# Side-chain choices in a minibinder for a tRNA-binding domain-containing protein

The target is a tRNA-binding domain-containing protein from Actinomycetota, possibly a single domain of it.

Target sequence: MEPAQAIQELDLVIGRVTSVAVHPGARGPSALLSLDLGGRGSREAPLPIAPDEAEKLVGSQVVCALGKEDAVVLAVHPHDAGLVLIRPDQEVEDGSPIA

Starting binder sequence: QNHKYDIVDVYWFDKKTGEWKSIEVDLNKSTEEIFEKIMKLEGESEFIKLTIYVTALVKQGKIPSLKFS

Predicted complex (target, then binder):
């Protein structure tokens, strides 16, 4: 599948992290992020790091994919470092689509 | 490309089990090879598979408007 097609098939948006909570249903270190999507409202998304580490993200923008009821923050785990998030190349309006 | 390390893990949350799952992605493979590996995941939705694929593409530098922090 071509990159442009994959982007079109996902609902990718920019969200701002507004708060962090413990993820109550997860085993091991997990945070539940609250994301402000501007005119698209708000969503919650999980992240595989401790909540106190995730608190450092409050106020920053992340890329998330929106499913029917799910939201996923796009991130990778390099073998030699902690979790690394995908960011827009510049600050944009919250809820801006990636297309 | 700017890949110094060839292999990364991409994680996703499985709401049914409460566990994080992962797949290892070799960034030296073609986009077609990466896509085929991801699409072979059993029991995962197309939504999850596409999010893994796009995450890998960004790490390969294929989506220039996005970057890692």
């Amino acid at each position: 599948m071509e990159p442009a097609q994959a982007i079109q098939e996902l609902d990718l948006v920019i969200g701002r992290v507004t708060s962090v909570a413990v993820h109550p249903g997860a085993r091991g270190p997990s945070a539940l992020l609250s994301l402000d999507l501007g005119g698209r409202g708000s969503r919650e998304a999980p992240l595989p790091i401790a909540p106190d580490e995730a608190e450092k993200l409050v106020g920053s923008q992340v890329v998330c994919a929106l499913g029917k009821e799910d939201a996923v923050v796009l991130a990778v785990h390099p073998h030699d470092a902690g979790l690394v998030l995908i960011r827009p190349d510049q600050e944009v309006e919250d809820g801006s689509p990636i297309a | 490309q700017n890949h110094k390390y060839d292999i990364v893990d991409v994680y996703w949350f499985d709401k049914k089990t409460g566990e994080w799952k992962s797949i290892e992605v070799d960034l030296n493979k073609s986009t077609e090879e990466i896509f085929e590996k991801i699409m072979k995941l059993e029991g995962e939705s197309e939504f999850i598979k596409l999010t893994i694929y796009v995450t890998a593409l960004v790490k390969q530098g294929k989506i220039p408007s996005l970057k890692f922090s």

All structures and binding effects described here are predicted by computation rather than measured in a laboratory.

## Trial 1: F68→A

Q: Binder F68, in strand 3, rests against target V76, V84, L85 and I86. What does F68→A do to affinity?

A: It raises predicted affinity greatly, and this variant becomes the incumbent, the design on which further mutations build. A68 only grazes target V84, L85 and I86, while binder K67 gains packing against target R87. The ring may have crowded this surface, keeping the strand from settling.

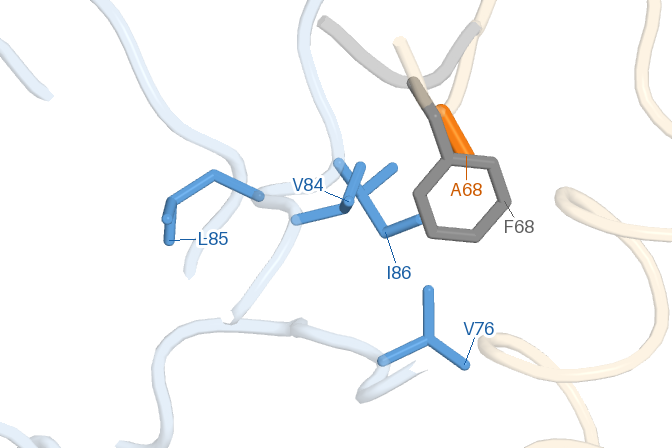
F68→A beside target V76, V84, L85 and I86, with the old side chain gray, the new one orange and target residues blue. Throughout, dashed lines are the polar contacts of just the one model drawn; a bond that most other predictions lack is treated as absent in the text.

## Trial 2: L50→K

Q: Binder L50, in helix 2, touches target M1 and L10. How does L50→K fare against the incumbent?

A: It fares about equally in the prediction, so leucine stays. K50 lies against target E9 and L10 and forms a salt bridge with E9. That exposed charge pair may merely offset the lost hydrophobic contact with M1.

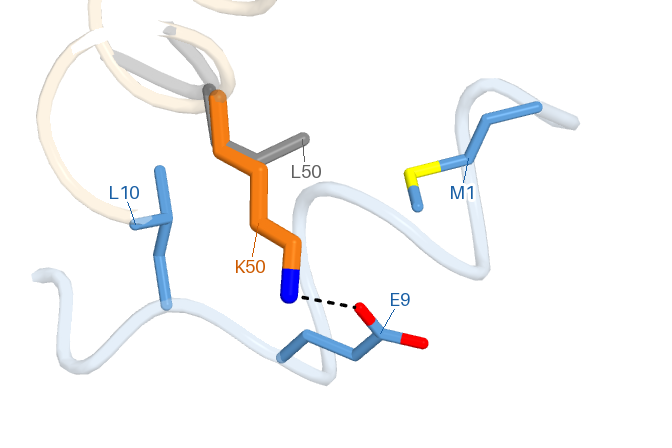
L50→K with target M1, E9 and L10.

## Trial 3: H3→R

Q: Binder H3 sits in a loop and has no lasting contact with the target. Is H3→R worth pursuing for binding?

A: Not for binding, which is predicted to be unchanged. Arginine finds no steady partner either, so its charge probably has little to act on. H3 stays.

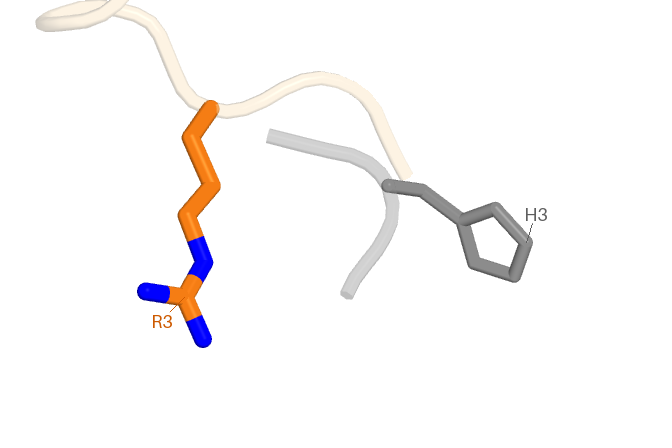
H3→R, with the old binder overlaid on the new pose and no target residue near enough to draw.

## Trial 4: S65→G

Q: Binder loop residue S65 shares a backbone hydrogen bond with target D89. Is S65→G predicted to strengthen or weaken binding?

A: Neither; predicted binding stays about the same, and serine remains. Glycine preserves the bond, which joins main-chain atoms and needs no side chain.

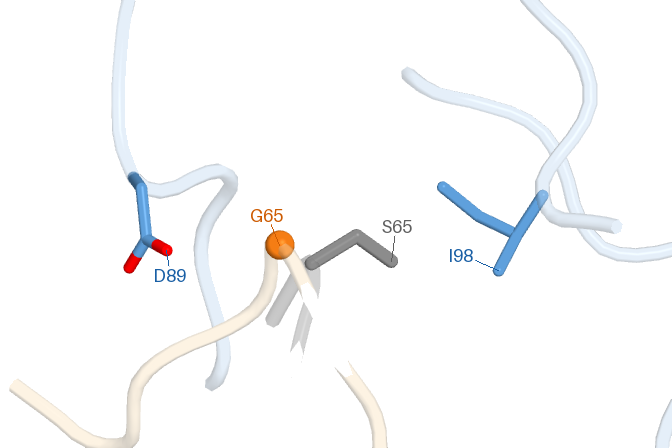
S65→G near target D89 and I98.

## Trial 5: T51→W

Q: Binder T51, in helix 2, leans on target L10. What does T51→W do to affinity?

A: It lowers computed affinity and is dropped. W51 reaches target V72, V73 and L74 and hydrogen-bonds to the V73 backbone. Backbone bonds also form elsewhere, but binder T55 and K67 lose their packing against target I86 and R87, respectively. The bulky ring may shift the fit, though the contacts alone do not explain the decline.

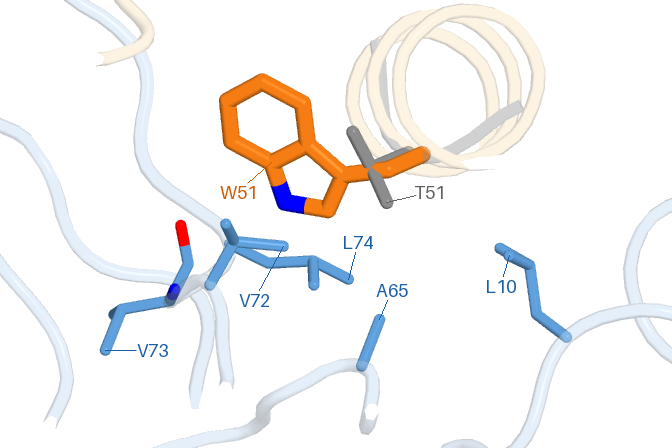
T51→W among target L10, A65, V72, V73 and L74.

## Trial 6: F35→W

Q: Binder F35, in helix 1, meets target M1. How does F35→W compare with the incumbent?

A: The two are predicted to bind about equally, so F35 stays. Tryptophan also meets M1, with some contacts rearranged along binder helix 2. The target's chain end probably offers a larger ring little extra surface.

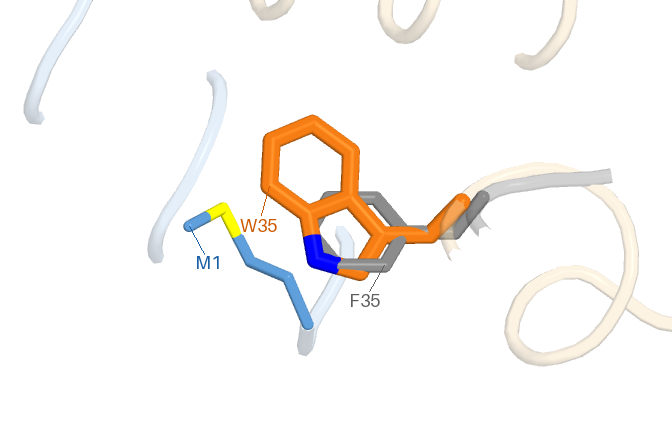
F35→W beside target M1.

## Trial 7: A68→I

Q: Binder A68, in strand 3, lightly brushes target V84, L85 and I86. Is A68→I worth pursuing?

A: No, it is predicted to bind worse, and alanine stays. Isoleucine makes no consistent target contact despite its size. With phenylalanine also behind alanine, the likely lesson is that this hydrophobic spot accommodates bulk poorly.

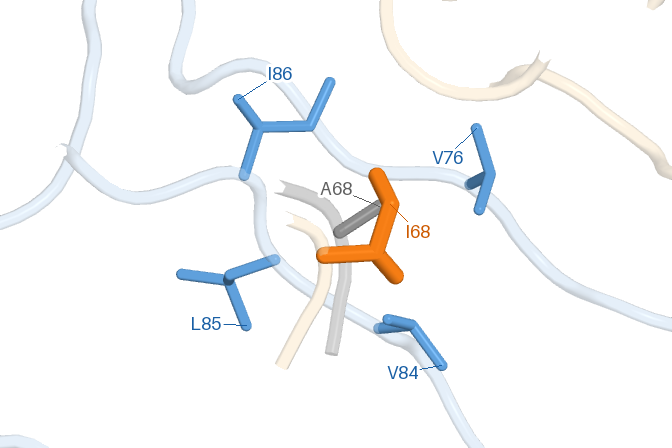
A68→I with target V76, V84, L85 and I86.

## Trial 8: Y11→P

Q: Binder Y11, in strand 1, contacts target P48 and H77. Is Y11→P expected to strengthen or weaken binding?

A: It is expected to strengthen it, and P11 joins A68 in the incumbent. Proline keeps the P48 contact and gives up H77, while binder T51 picks up target V72. Proline often disrupts strands, but here its ring may hold the backbone in a shape that suits the target.

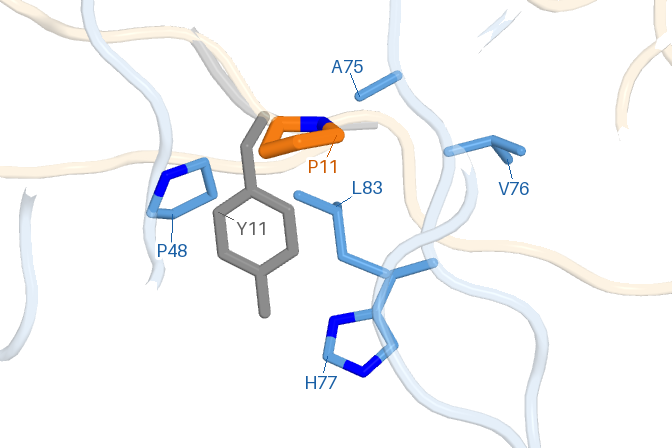
Y11→P near target P48, A75, V76, H77 and L83.

## Trial 9: S65→G

Q: With P11 in place, binder S65 still bonds to the backbone of target D89. What does S65→G do to affinity now?

A: It leaves predicted affinity essentially unchanged and is not kept. The bond survives again, suggesting that the serine hydroxyl contributes little in either background.

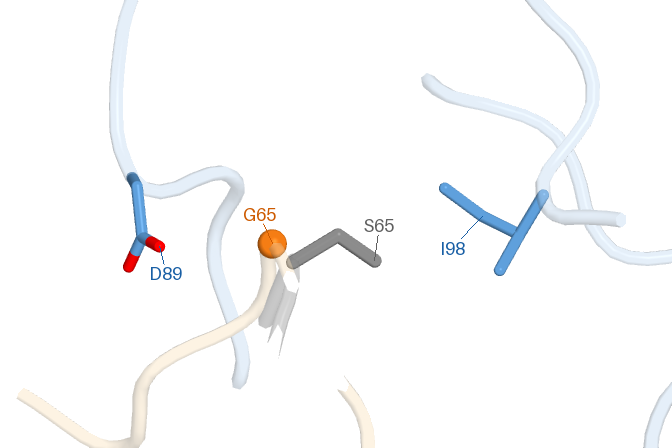
S65→G beside target D89 and I98.

## Trial 10: S65→H

Q: Histidine puts a ring on the same binder loop position, whose backbone pairs with target D89. How does S65→H fare?

A: It fares about as well as the incumbent in the model, so serine remains. The backbone bond holds, while binder K67 loses its packing against target R87. The ring apparently finds nothing useful to grip.

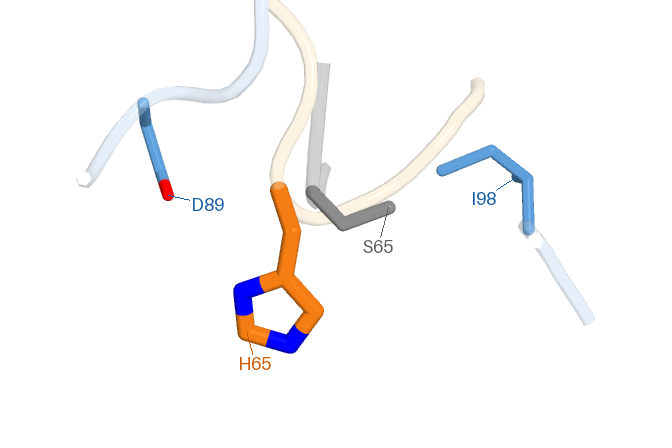
S65→H with target D89 and I98.

## Trial 11: K59→A

Q: Binder K59, in helix 2, just reaches target V76. Is K59→A worth pursuing for binding?

A: Yes, it is predicted to bind better, and the incumbent now carries P11, A59 and A68. Alanine likewise only skims V76. Elsewhere, binder Y5 meets target P78 and binder S69 forms a backbone bond with target L85, while binder T55 and K67 lose some packing. Removing a long, charged side chain beside a hydrophobic surface may let the partners settle together more easily.

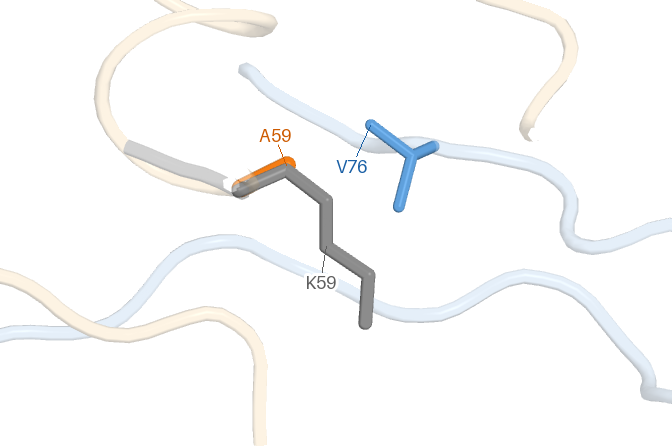
K59→A beside target V76.

## Trial 12: T51→V

Q: Binder T51 still sits against target L10 from helix 2. Is T51→V predicted to strengthen or weaken binding?

A: Neither; computed binding holds about level, and threonine stays. Valine touches target V72 and L74 as well as L10. Being close to threonine in size, it probably fits without the disturbance that tryptophan brings.

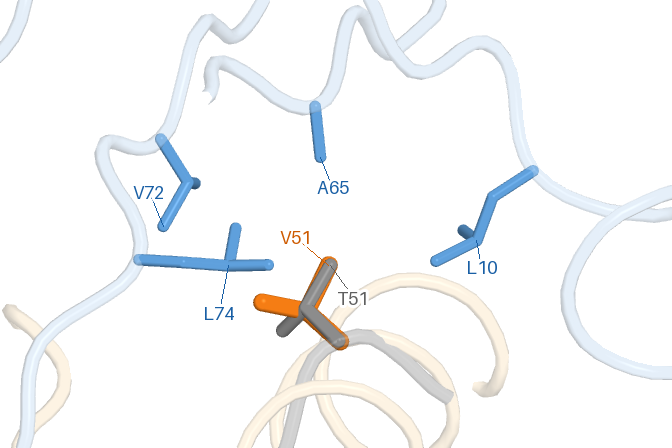
T51→V among target L10, A65, V72 and L74.

## Trial 13: I7→Y

Q: Binder I7, in strand 1, lies against target H79. What does I7→Y do to affinity?

A: It leaves modelled affinity about where it is, so I7 remains. Tyrosine keeps the H79 contact, and binder T51 gains one with target L74. The histidine seems to accept an aromatic neighbor as readily as an aliphatic one.

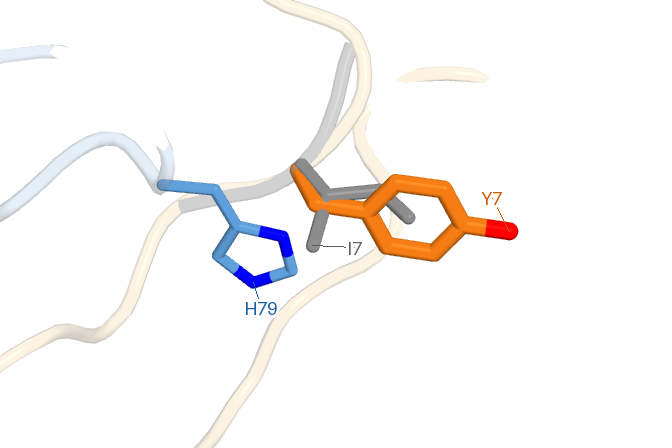
I7→Y beside target H79.

## Trial 14: V54→I

Q: Binder V54, in helix 2, nestles against target A6 and L10. How does V54→I fare against the incumbent?

A: The prediction puts them about even, and valine stays. Isoleucine keeps both contacts and adds target I7. There appears to be room for another carbon, but little reward for it.

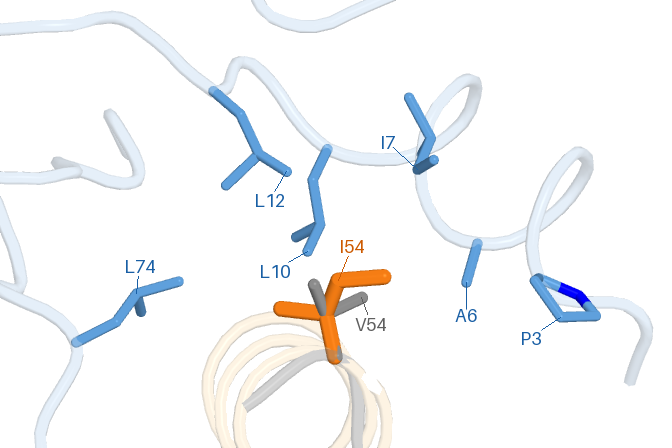
V54→I among target P3, A6, I7, L10, L12 and L74.

## Trial 15: F13→Q

Q: Binder F13, in strand 1, presses against target H23, A26 and P46. Is F13→Q worth pursuing?

A: Not for binding, where the prediction is about the same, so F13 stays. Glutamine touches target H23 and P46 and hydrogen-bonds to H23, while binder G18 loses its backbone bond with target R27. The gains and losses may cancel.

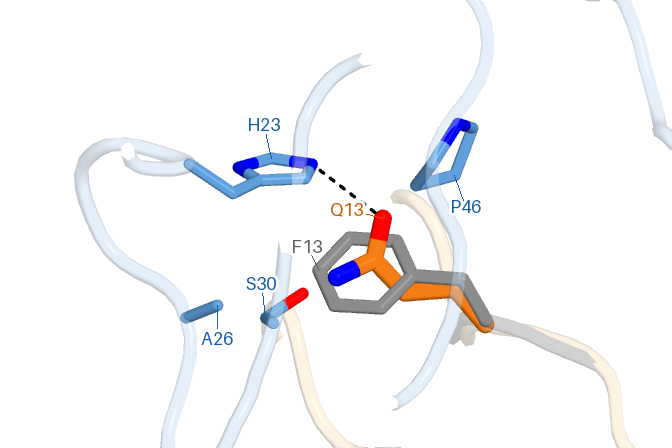
F13→Q with target H23, A26, S30 and P46.

## Trial 16: S65→Y

Q: Binder S65 holds target D89 through its loop backbone. Is S65→Y expected to strengthen or weaken binding?

A: Neither; expected binding is much the same, and the incumbent stands. Tyrosine makes the same bond as serine, glycine and histidine, which suggests that the main chain does the work here.

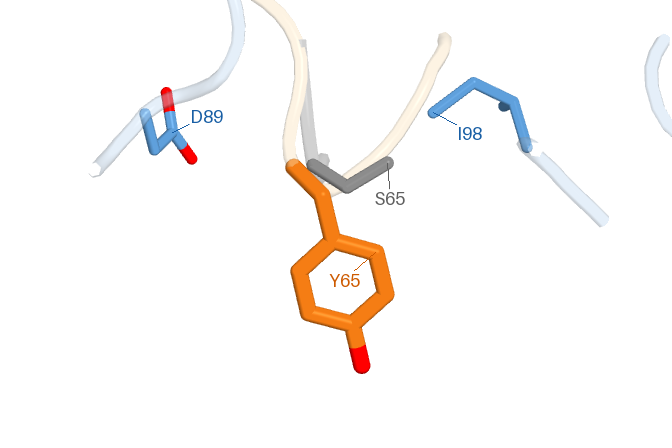
S65→Y near target D89 and I98.

## Trial 17: I7→V

Q: Valine is one carbon smaller than binder I7, which touches target H79 from strand 1. What does I7→V do to affinity?

A: Predicted affinity stays about level, and isoleucine is retained. Valine makes only glancing contact with target P78 and H79, while binder T51 reaches target L74. Close packing at this position seems to matter little.

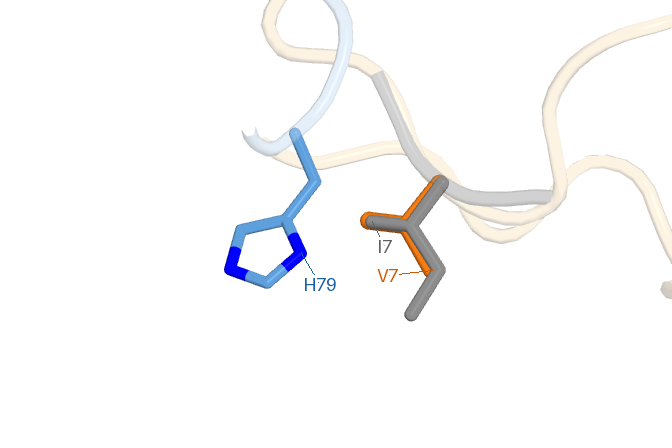
I7→V beside target H79.

## Trial 18: F35→M

Q: The ring of binder F35, in helix 1, rests on target M1. How does F35→M compare with the incumbent?

A: It is predicted to do about equally well and is not carried forward. Methionine scarcely reaches M1, so that contact probably contributes little.

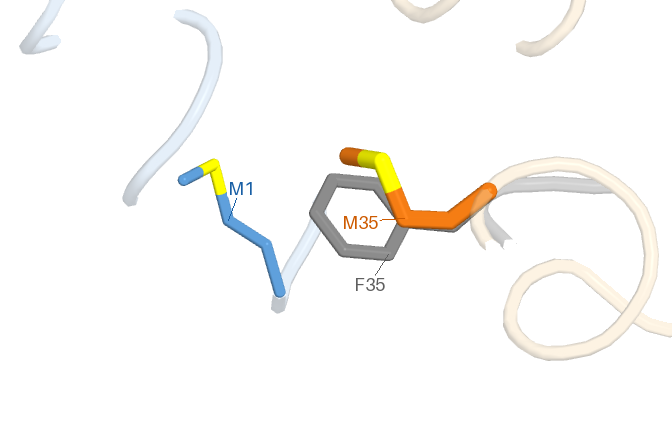
F35→M beside target M1.

## What this target wants from a binder

The best design overall is Y11→P/K59→A/F68→A, with a confidently modelled interface and far better predicted binding than the starting design.

Final binder sequence: QNHKYDIVDVPWFDKKTGEWKSIEVDLNKSTEEIFEKIMKLEGESEFIKLTIYVTALVAQGKIPSLKAS

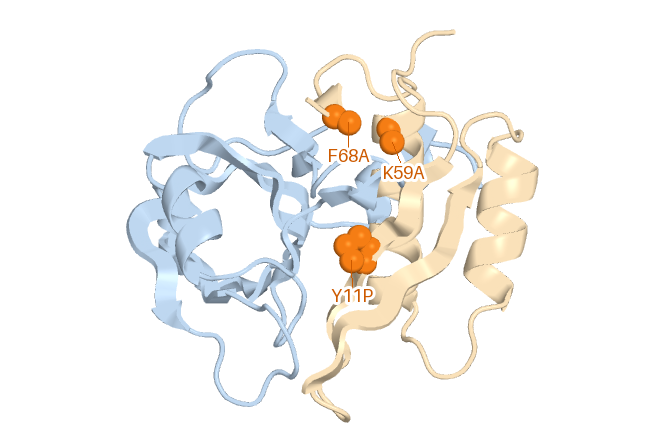
The final complex, with the target pale blue, the binder pale orange and the side chains that differ from the start as orange spheres.

The predictions favor a binder that combines backbone pairing with hydrophobic packing. Binder D9, G18, S65, K67 and S69 make backbone bonds to target H77, R27, D89, R87 and L85, respectively. On helix 2, binder F47, L50 and V54 gather around target L10, while binder V58 and L66 cover target I86. Binder F13 and W20 lie against target P46, and binder K15 forms a salt bridge with target D70. Most of these positions are never varied, so their importance is inferred from the structure.

The clearest predicted preferences are for compact binder side chains: alanine at 68, alanine over lysine at 59, and proline over tyrosine at 11. Position 51 accepts threonine or valine, and positions 3, 7, 13, 35, 50, 54 and 65 tolerate the alternatives tried without gaining from them.

The predictions disfavor phenylalanine or isoleucine at binder position 68 and tryptophan at 51. They also caution against judging a mutation by its new contacts, since an added salt bridge, hydrogen bond or hydrophobic neighbor can leave computed binding unchanged.